# Editing a minibinder against a Kingella TonB-dependent receptor

The target was a TonB-dependent receptor domain-containing protein from Kingella.

Target sequence: MWLPEKHGLFGRLPDWFGSRLNAAASLFQTRKSKLPVKAGQHASGKEYYRAADHARTNGWELSLNGRINERRLLNASYTRAKTKDSDGKQLAVYYPEHLVKFFTSYDINDRLTVGGNLNWQSFITDDRPEVTEPAARAALAQRAYATVDLMASYQIGKNLRLRLNADNIFNKKYKTMPDIHVYGTPRSFTASVRYTF

Starting binder: MILAFMLGGIPIVIAFPENGLGIMLKWRDKDEDEDEEEFRRRRIREMLQMMESMQRNPEFFDRDFDEDFEDFFRRNF

Folding the sequences together gives this model.
């Protein structure tokens, strides 16, 4: 279990394209800690435990958000992060070192908008130094992967909007916590309707 | 007011904002690795996420890709 503690600073860069497109940069640090760890044994043989800082993540993010023209929306970000244990050793298991997110949409006409979303992240693994056999190390890891989402929105008159989303359209199977084999969500489809009166 | 229920294993959420009505459903296949109980639990969790999404975004279309510091940590930590 992770007990995150967050510290951050946000900066904003000047608007471009007539205040339609904004860029931002930020620095951050988080701490995942306070997990019970075995600290020793009493003379009776009973174990005792203490909370400890387990990992610390530092990094930065660059983002670009807004419209290129009247029809094209863009959101993009890149996050660079490094995670270290309490001894200062670099860990990959808690956060990927590189994250890319990219979204764009296009207004085909006044009623129909389509869009796509790309998520990419780098390799993550568990820090198990006792496991040295290469196939076993690979089983504790998740290689870099990408997922793609698609969406469409259709406006019927002034009162009715339809939306379709397809997430993870290539049905990529990926681990979010490789050491305990927790997997991300498979391909899914969402449909929604909004009526305004 | 928000209503949520399962129909044939598909979560459906209905929202009644001040000036309208919204309906959302979400479908996915069961993973090879999921047993029936795990699939059911994950579908319920998905239904709760749909309810939260409808409360947060009344237009049901806008994806919030403005990543501020807190959104980054919710997704990655």
């Amino acid at each position: 279990m992770w007990l995150p503690e967050k510290h951050g600073l946000f900066g904003r860069l000047p608007d471009w394209f007539g205040s339609r497109l904004n860029a931002a940069a930020s620095l951050f640090q988080t701490r995942k800690s306070k997990l019970p760890v075995k600290a020793g044994q009493h003379a009776s043989g009973k174990e005792y435990y203490r909370a400890a800082d387990h990992a610390r993540t530092n990094g930065w993010e660059l983002s670009l958000n807004g419209r290129i023209n009247e029809r094209r929306l863009l959101n993009a970000s890149y996050t660079r992060a490094k995670t270290k244990d309490s001894d200062g050793k670099q860990l990959a298991v808690y956060y990927p070192e590189h994250l890319v997110k990219f979204f764009t949409s296009y207004d085909i006409n006044d009623r129909l908008t389509v869009g796509g979303n790309l998520n990419w992240q780098s390799f993550i693994t568990d820090d198990r130094p006792e496991v040295t056999e290469p196939a076993a190390r690979a089983a504790l890891a998740q290689r870099a992967y990408a997922t793609v989402d698609l969406m469409a929105s259709y406006q019927i008159g002034k009162n009715l909007r339809l939306r379709l989303n397809a997430d993870n359209i290539f049905n990529k199977k990926y681990k979010t916590m490789p050491d305990i084999h927790v997997y991300g969500t498979p391909r899914s489809f969402t449909a929604s309707v909004r009526y305004t009166f | 007011m928000i209503l949520a229920f399962m129909l044939g294993g598909i979560p459906i959420v209905i929202a009644f904002p001040e000036n309208g009505l919204g309906i959302m459903l979400k479908w996915r296949d069961k993973d090879e690795d999921e047993d029936e109980e795990e699939f059911r639990r994950r579908r319920i969790r998905e239904m709760l996420q749909m309810m939260e999404s409808m409360q947060r975004n009344p237009e049901f279309f806008d994806r919030d890709f403005d990543e501020d510091f807190e959104d980054f940590f919710r997704r990655n930590f």

All structures and binding outcomes here were computed, not measured.

## Variant 1

The binder edits were glycine 22 to leucine, tryptophan 27 to tyrosine and asparagine 76 to aspartate. Gly22 had grazed target Arg194, while Trp27 and Asn76 rested on target Phe189 and Leu99. This variant was predicted to bind less well than the starting design, which remained the current lead.

Leu22 leaned on target Arg194, but packing against target Phe189, Ala191 and Leu99 disappeared, perhaps explaining the cost of this particular combination.

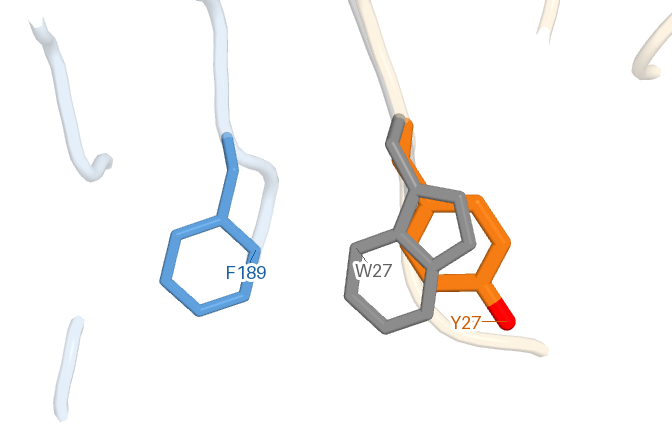
Tryptophan 27 to tyrosine beside target Phe189, with the old side chain gray, the new orange and target residues blue. Dashes in these pictures mark polar contacts in a single prediction; only those that persist from model to model count as bonds in the text.

## Variant 2

Next came glutamate 18 to leucine and phenylalanine 77 to leucine, both in loops. Glu18 had no steady partner; Phe77 lay against target Tyr95. The prediction was a setback, and both edits were dropped.

Leu77 still reached Tyr95 and added a backbone hydrogen bond to target Lys32, while binder Pro17 left target Arg194. These contacts offered no clear explanation.

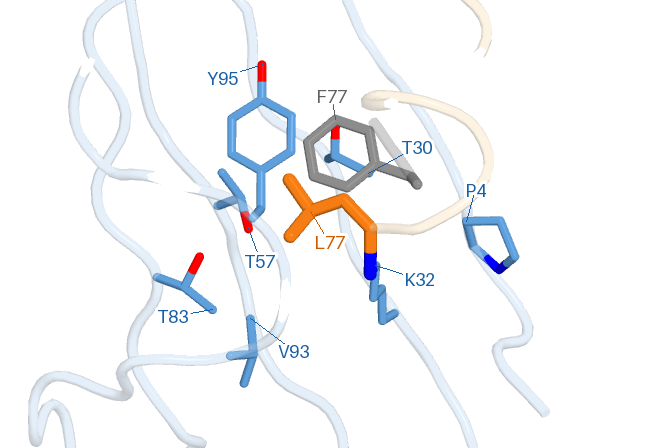
Phenylalanine 77 to leucine near target Lys32 and Tyr95.

## Variant 3

This variant combined leucine 25 to phenylalanine, phenylalanine 65 to methionine and glutamate 67 to tyrosine. Strand residue Leu25 had contacted target Ala191; in the second helix, Phe65 touched target Phe103 and Glu67 lacked a partner. It was expected to bind about as well as the current lead, which stayed.

Phe25 kept only its backbone bond, Met65 retained target Phe103, and Tyr67 reached target Lys101. Gains and losses may have balanced.

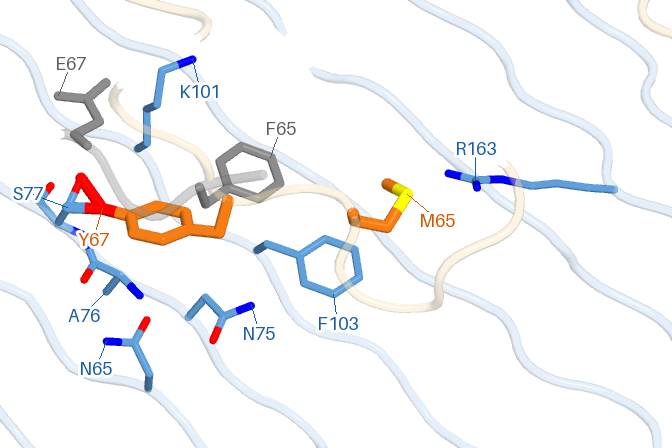
Phenylalanine 65 to methionine and glutamate 67 to tyrosine near target Lys101 and Phe103, old binder overlaid.

## Variant 4

The edits were isoleucine 23 to valine, aspartate 29 to proline and glutamate 46 to aspartate. Ile23 had paired backbones with target Val193; the others only skimmed the target. In the model, the edits appeared inconsequential and were not kept.

Val23 preserved the pairing, plausibly because valine, like isoleucine, suits strands. Pro29 met target Phe189.

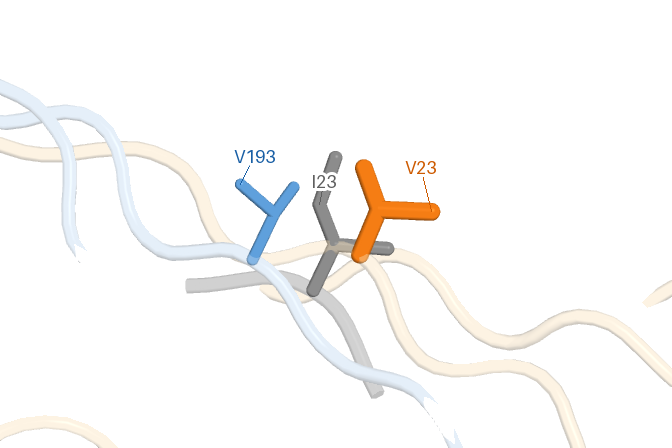
Isoleucine 23 to valine beside target Val193.

## Variant 5

Tryptophan 27 to lysine came with phenylalanine 60 to glutamine and phenylalanine 77 to valine. The old rings had touched target Phe189, Arg163 (lightly) and Tyr95, respectively. Predicted binding resembled that of the current lead, which stood.

Packing at positions 27 and 77 vanished, but Lys27 kept its backbone bond, suggesting those rings were dispensable here.

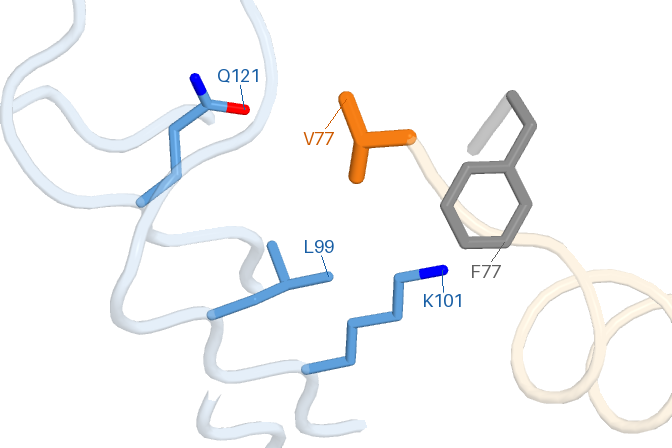
Phenylalanine 77 to valine with target Leu99 and Lys101, old binder overlaid.

## Variant 6

Here the edits were leucine 21 to methionine and phenylalanine 69 to histidine. Leu21 had paired backbones with target Tyr195; helical Phe69 had no lasting contact. Computed affinity was level with the current lead, so neither was adopted.

Met21 kept the pairing. His69 met target Phe103 and Met151 and hydrogen-bonded to Asn117, gains perhaps offset by burying a polar ring.

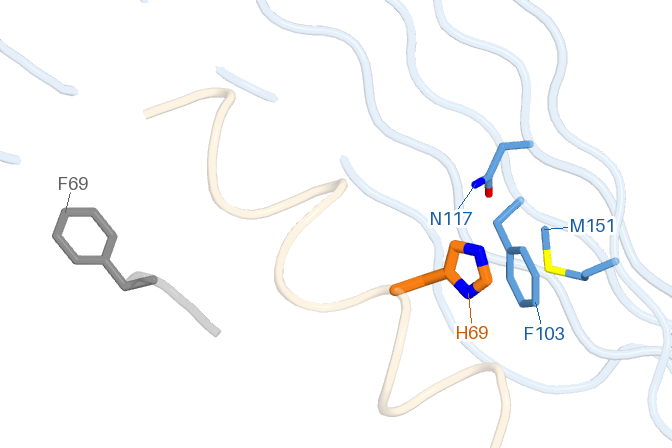
Phenylalanine 69 to histidine near target Phe103, Asn117 and Met151, old binder overlaid.

## Variant 7

This variant carried glycine 20 to valine, arginine 63 to serine and phenylalanine 73 to glutamine. Only Gly20 had brushed the target, around Thr196. It was predicted to be less able to bind and was discarded.

Gln73 hydrogen-bonded to target Ser77. Val20 settled against target Arg194, possibly displacing binder Pro17 and Asn19, which both lost that partner.

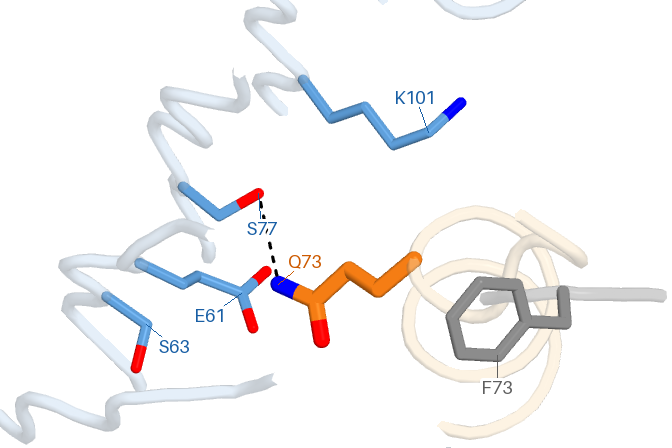
Phenylalanine 73 to glutamine near target Ser77, old binder overlaid.

## Variant 8

The binder's third strand received glycine 22 to leucine, methionine 24 to valine and arginine 28 to glutamine. Gly22 had grazed target Arg194, Met24 covered target Thr190 and Ser192, and Arg28 target Pro186 and Ser188. The predicted result was an improvement, making this the current lead.

Leu22 lay along Arg194, which also gained a salt bridge from binder Glu59. Val24 retained Ser192, and Gln28 retained Ser188. Leucine and valine may have steadied the strand, though no edit was isolated.

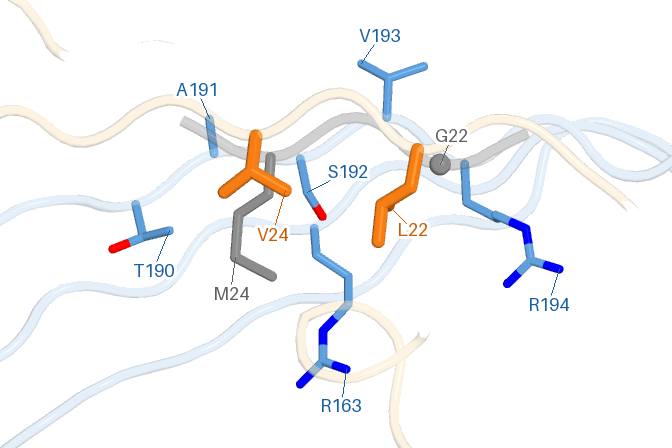
Methionine 24 to valine and glycine 22 to leucine beside target Ser192 and Arg194.

## Variant 9

The edits were glutamine 28 to phenylalanine, phenylalanine 72 to leucine and phenylalanine 73 to isoleucine. Gln28 had touched target Ser188; both helical rings now met target Lys101 and nearby residues. Binding was expected to match the current lead, which was retained.

Phe28 kept Ser188, the smaller helix residues touched less, and binder Asp29 lost its bonds to target Arg187. The contacts did not explain this tolerance.

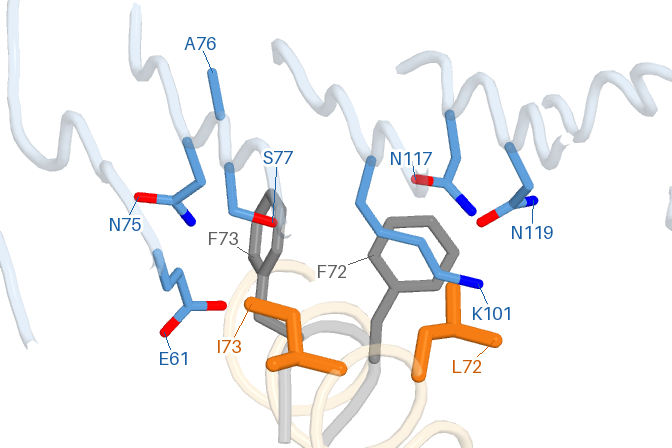
Phenylalanine 73 to isoleucine and phenylalanine 72 to leucine around target Lys101.

## Variant 10

Valine 24 to leucine accompanied phenylalanine 61 to isoleucine and phenylalanine 65 to glutamate. Val24 and Phe61 had touched target Ser192 and Thr190; Phe65 filled a patch including target Phe103, Met151 and Ala152. The edits appeared severely detrimental to modelled binding and were rejected.

The binder shifted, Ile61 lost contact, and Glu65 merely brushed target Arg163. A charge probably suited that largely nonpolar patch poorly.

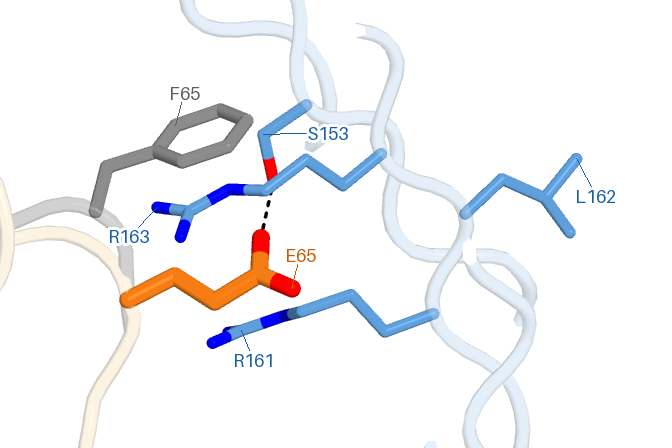
Phenylalanine 65 to glutamate near target Arg161 and Arg163, old binder overlaid.

## Variant 11

The strand edits were valine 24 to arginine, leucine 25 to serine and lysine 26 to leucine. The originals had touched target Ser192, Ala191 and, faintly, Phe189. Computed binding trailed that of the current lead, which stayed.

Arg24 moved to target Thr190. Ser25 kept its backbone bond but stopped packing on Ala191, and serine's weaker strand preference may have contributed.

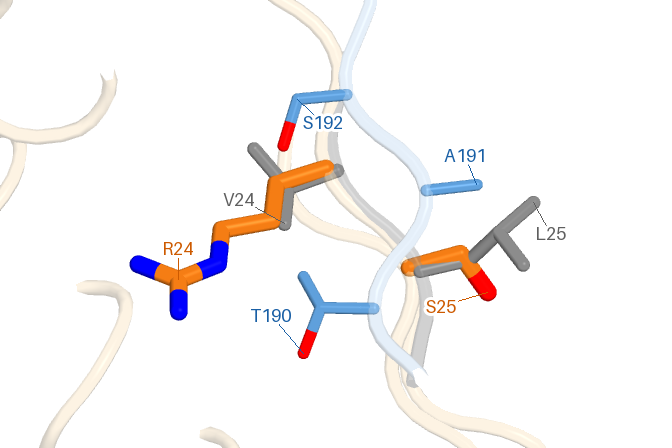
Leucine 25 to serine and valine 24 to arginine beside target Thr190, Ala191 and Ser192.

## Variant 12

This variant combined leucine 22 to histidine, phenylalanine 65 to tyrosine and phenylalanine 73 to leucine. Their target partners had included Arg194, Phe103 and Lys101, respectively. Predicted affinity showed parity, leaving the current lead unchanged.

In a shifted pose, Leu73 disengaged and His22 hydrogen-bonded to target Ser192. Tyr65 still covered target Phe103 and Met151, suggesting another aromatic could serve there.

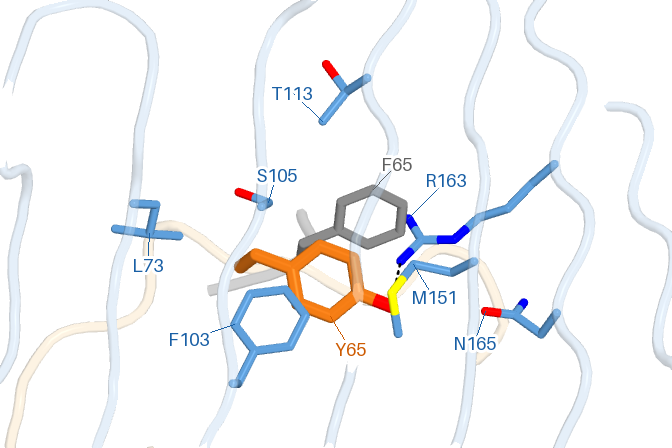
Phenylalanine 65 to tyrosine near target Phe103 and Met151.

## Variant 13

Next came asparagine 19 to valine, arginine 63 to aspartate and phenylalanine 69 to threonine. Asn19 had hydrogen-bonded to target Arg194, Arg63's backbone to target Arg163, and Phe69 rested on target Asn75 and Phe103. The variant was predicted to bind far less well and was dropped.

The backbone bonds survived, but Thr69 only grazed target Asn65, and Arg194 lost binder positions 17, 19 and 59. Either loss could have mattered.

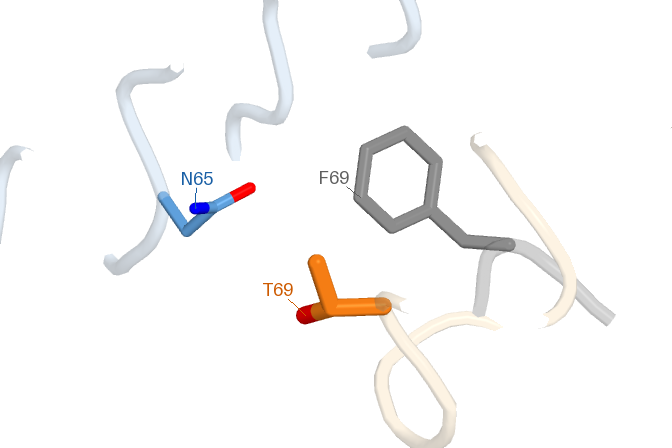
Phenylalanine 69 to threonine near target Asn65, old binder overlaid.

## Variant 14

The edits were glutamate 46 to tyrosine and phenylalanine 65 to glutamine. Glu46 had no stable partner; Phe65 occupied the target's Phe103 patch. The prediction was a large setback, and neither was kept.

Gln65 held only target Phe103 and Met151. Since Tyr46 stayed off the interface, exchanging a hydrophobic ring for a polar amide was the likelier cause.

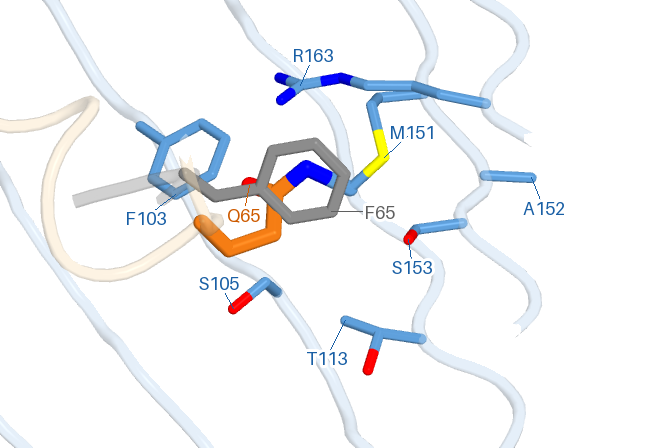
Phenylalanine 65 to glutamine among target Phe103, Met151 and Ala152.

## Variant 15

Isoleucine 23 to aspartate came with aspartate 62 to proline and aspartate 68 to alanine. Ile23 had paired with target Val193; Asp62 formed salt bridges with target Arg161 and Arg194, and Asp68 with target Arg163. The variant was expected to bind far less tightly and was discarded.

It could not be placed reliably, leaving its contacts unknown. Aspartate, a poor strand former, may have disrupted pairing.

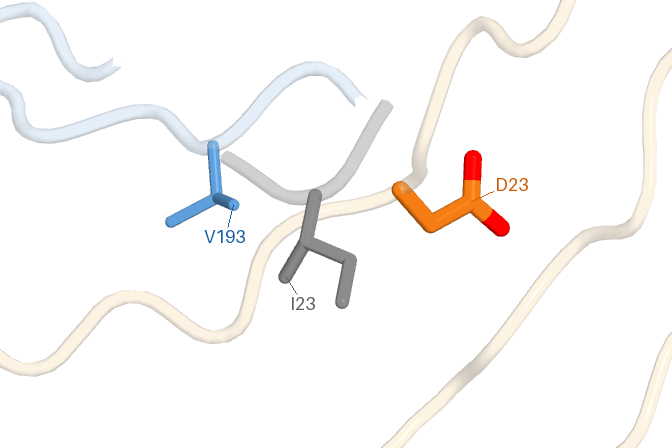
Isoleucine 23 to aspartate beside target Val193, with the variant superimposed on the earlier pose.

## Variant 16

This variant carried leucine 22 to methionine, tryptophan 27 to tyrosine and phenylalanine 72 to leucine. Their target partners had included Arg194, Phe189 and Lys101, respectively. The edits appeared beneficial to predicted binding and were carried forward.

Met22 kept Arg194, Tyr27 lay on Phe189 (unlike in variant 1), and Leu72 made only glancing contact. Nothing here clearly explained the gain.

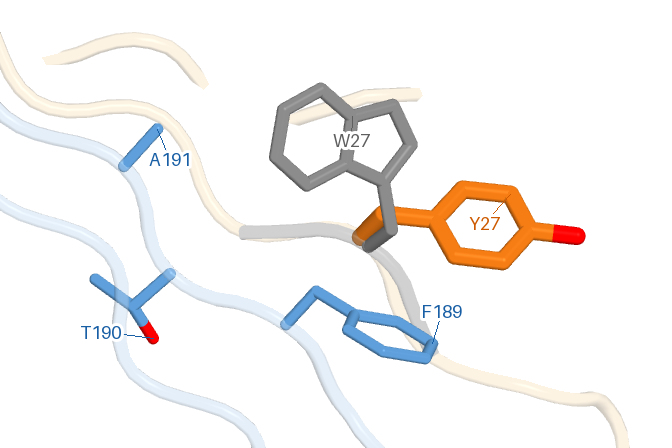
Tryptophan 27 to tyrosine beside target Phe189, Thr190 and Ala191.

## Variant 17

The edits were aspartate 68 to leucine and asparagine 76 to aspartate. Asp68 had formed a salt bridge with target Arg163; Asn76 now lacked a partner. Modelled binding surpassed that of the current lead, and both were kept.

Leu68 brushed target Met151, and Asp76 target Lys32 and Tyr95. The benefit may have been indirect: binder Phe65 gained target Ser105 and Val114, although binder Phe69 lost packing.

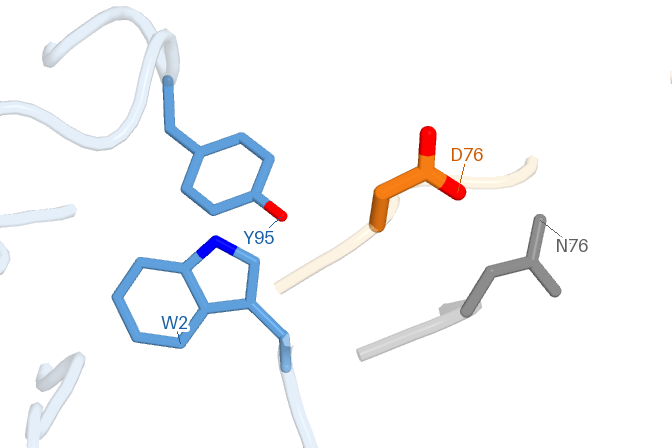
Asparagine 76 to aspartate near target Trp2 and Tyr95.

## Variant 18

The loop edits were aspartate 29 to serine, glutamate 59 to aspartate and arginine 75 to asparagine. The originals had formed salt bridges with target Arg187, Arg194 and Glu61, respectively. Predicted affinity was on par with the current lead, which stood.

Ser29 hydrogen-bonded to Arg187, and Asp59 kept its bridge. Asn75 gave up a bridge but escaped repulsion from target Lys6, possibly an even trade.

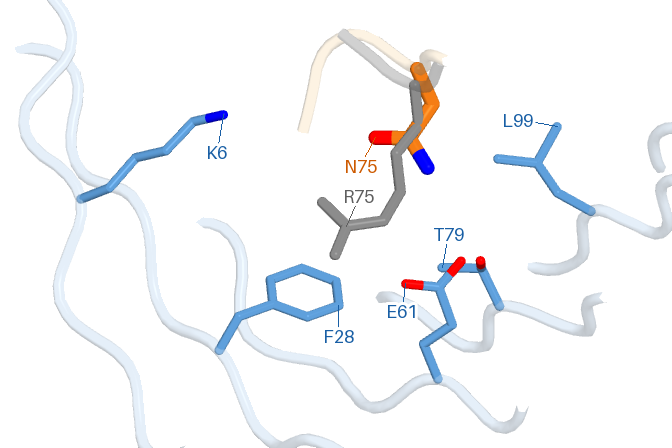
Arginine 75 to asparagine near target Lys6, Glu61 and Leu99.

## What the target wanted

Variant 17, which included the edits inherited through variants 8 and 16, was best overall and was predicted to bind far better than the start.

Final binder: MILAFMLGGIPIVIAFPENGLMIVLKYQDKDEDEDEEEFRRRRIREMLQMMESMQRNPEFFDRDFDELFEDLFRRDF

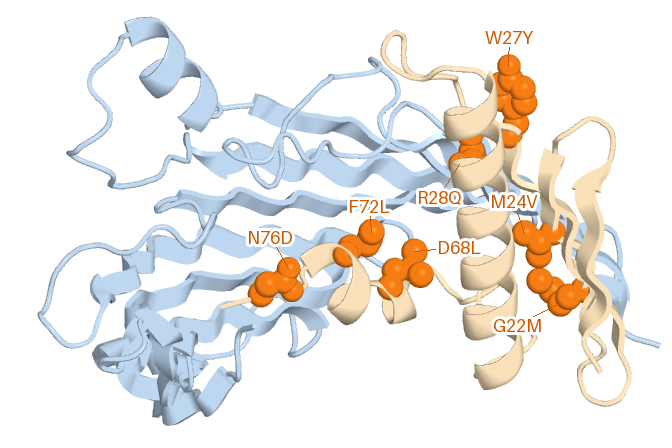
The final complex, with the target pale blue, the binder pale orange and changed side chains as orange spheres.

The predictions favored a binder strand whose positions 21, 23, 25 and 27 paired backbones with target Tyr195, Val193, Ala191 and Phe189. Hydrophobic, strand-compatible side chains suited it, including methionine or leucine at 22 and valine at 24.

They also favored a large hydrophobic residue at binder position 65, against target Phe103 and Met151, supported by Phe69 and the more replaceable Phe73. Acidic binder residues at 29, 31, 33, 59, 62 and 64 complemented target Arg187, Lys173, Arg194 and Arg161.

Because edits came in groups, the warnings remained inferences: avoid glutamate or glutamine at 65, small polar residues at 23, 25 or 69, and changes that strip target Arg194 of its polar partners.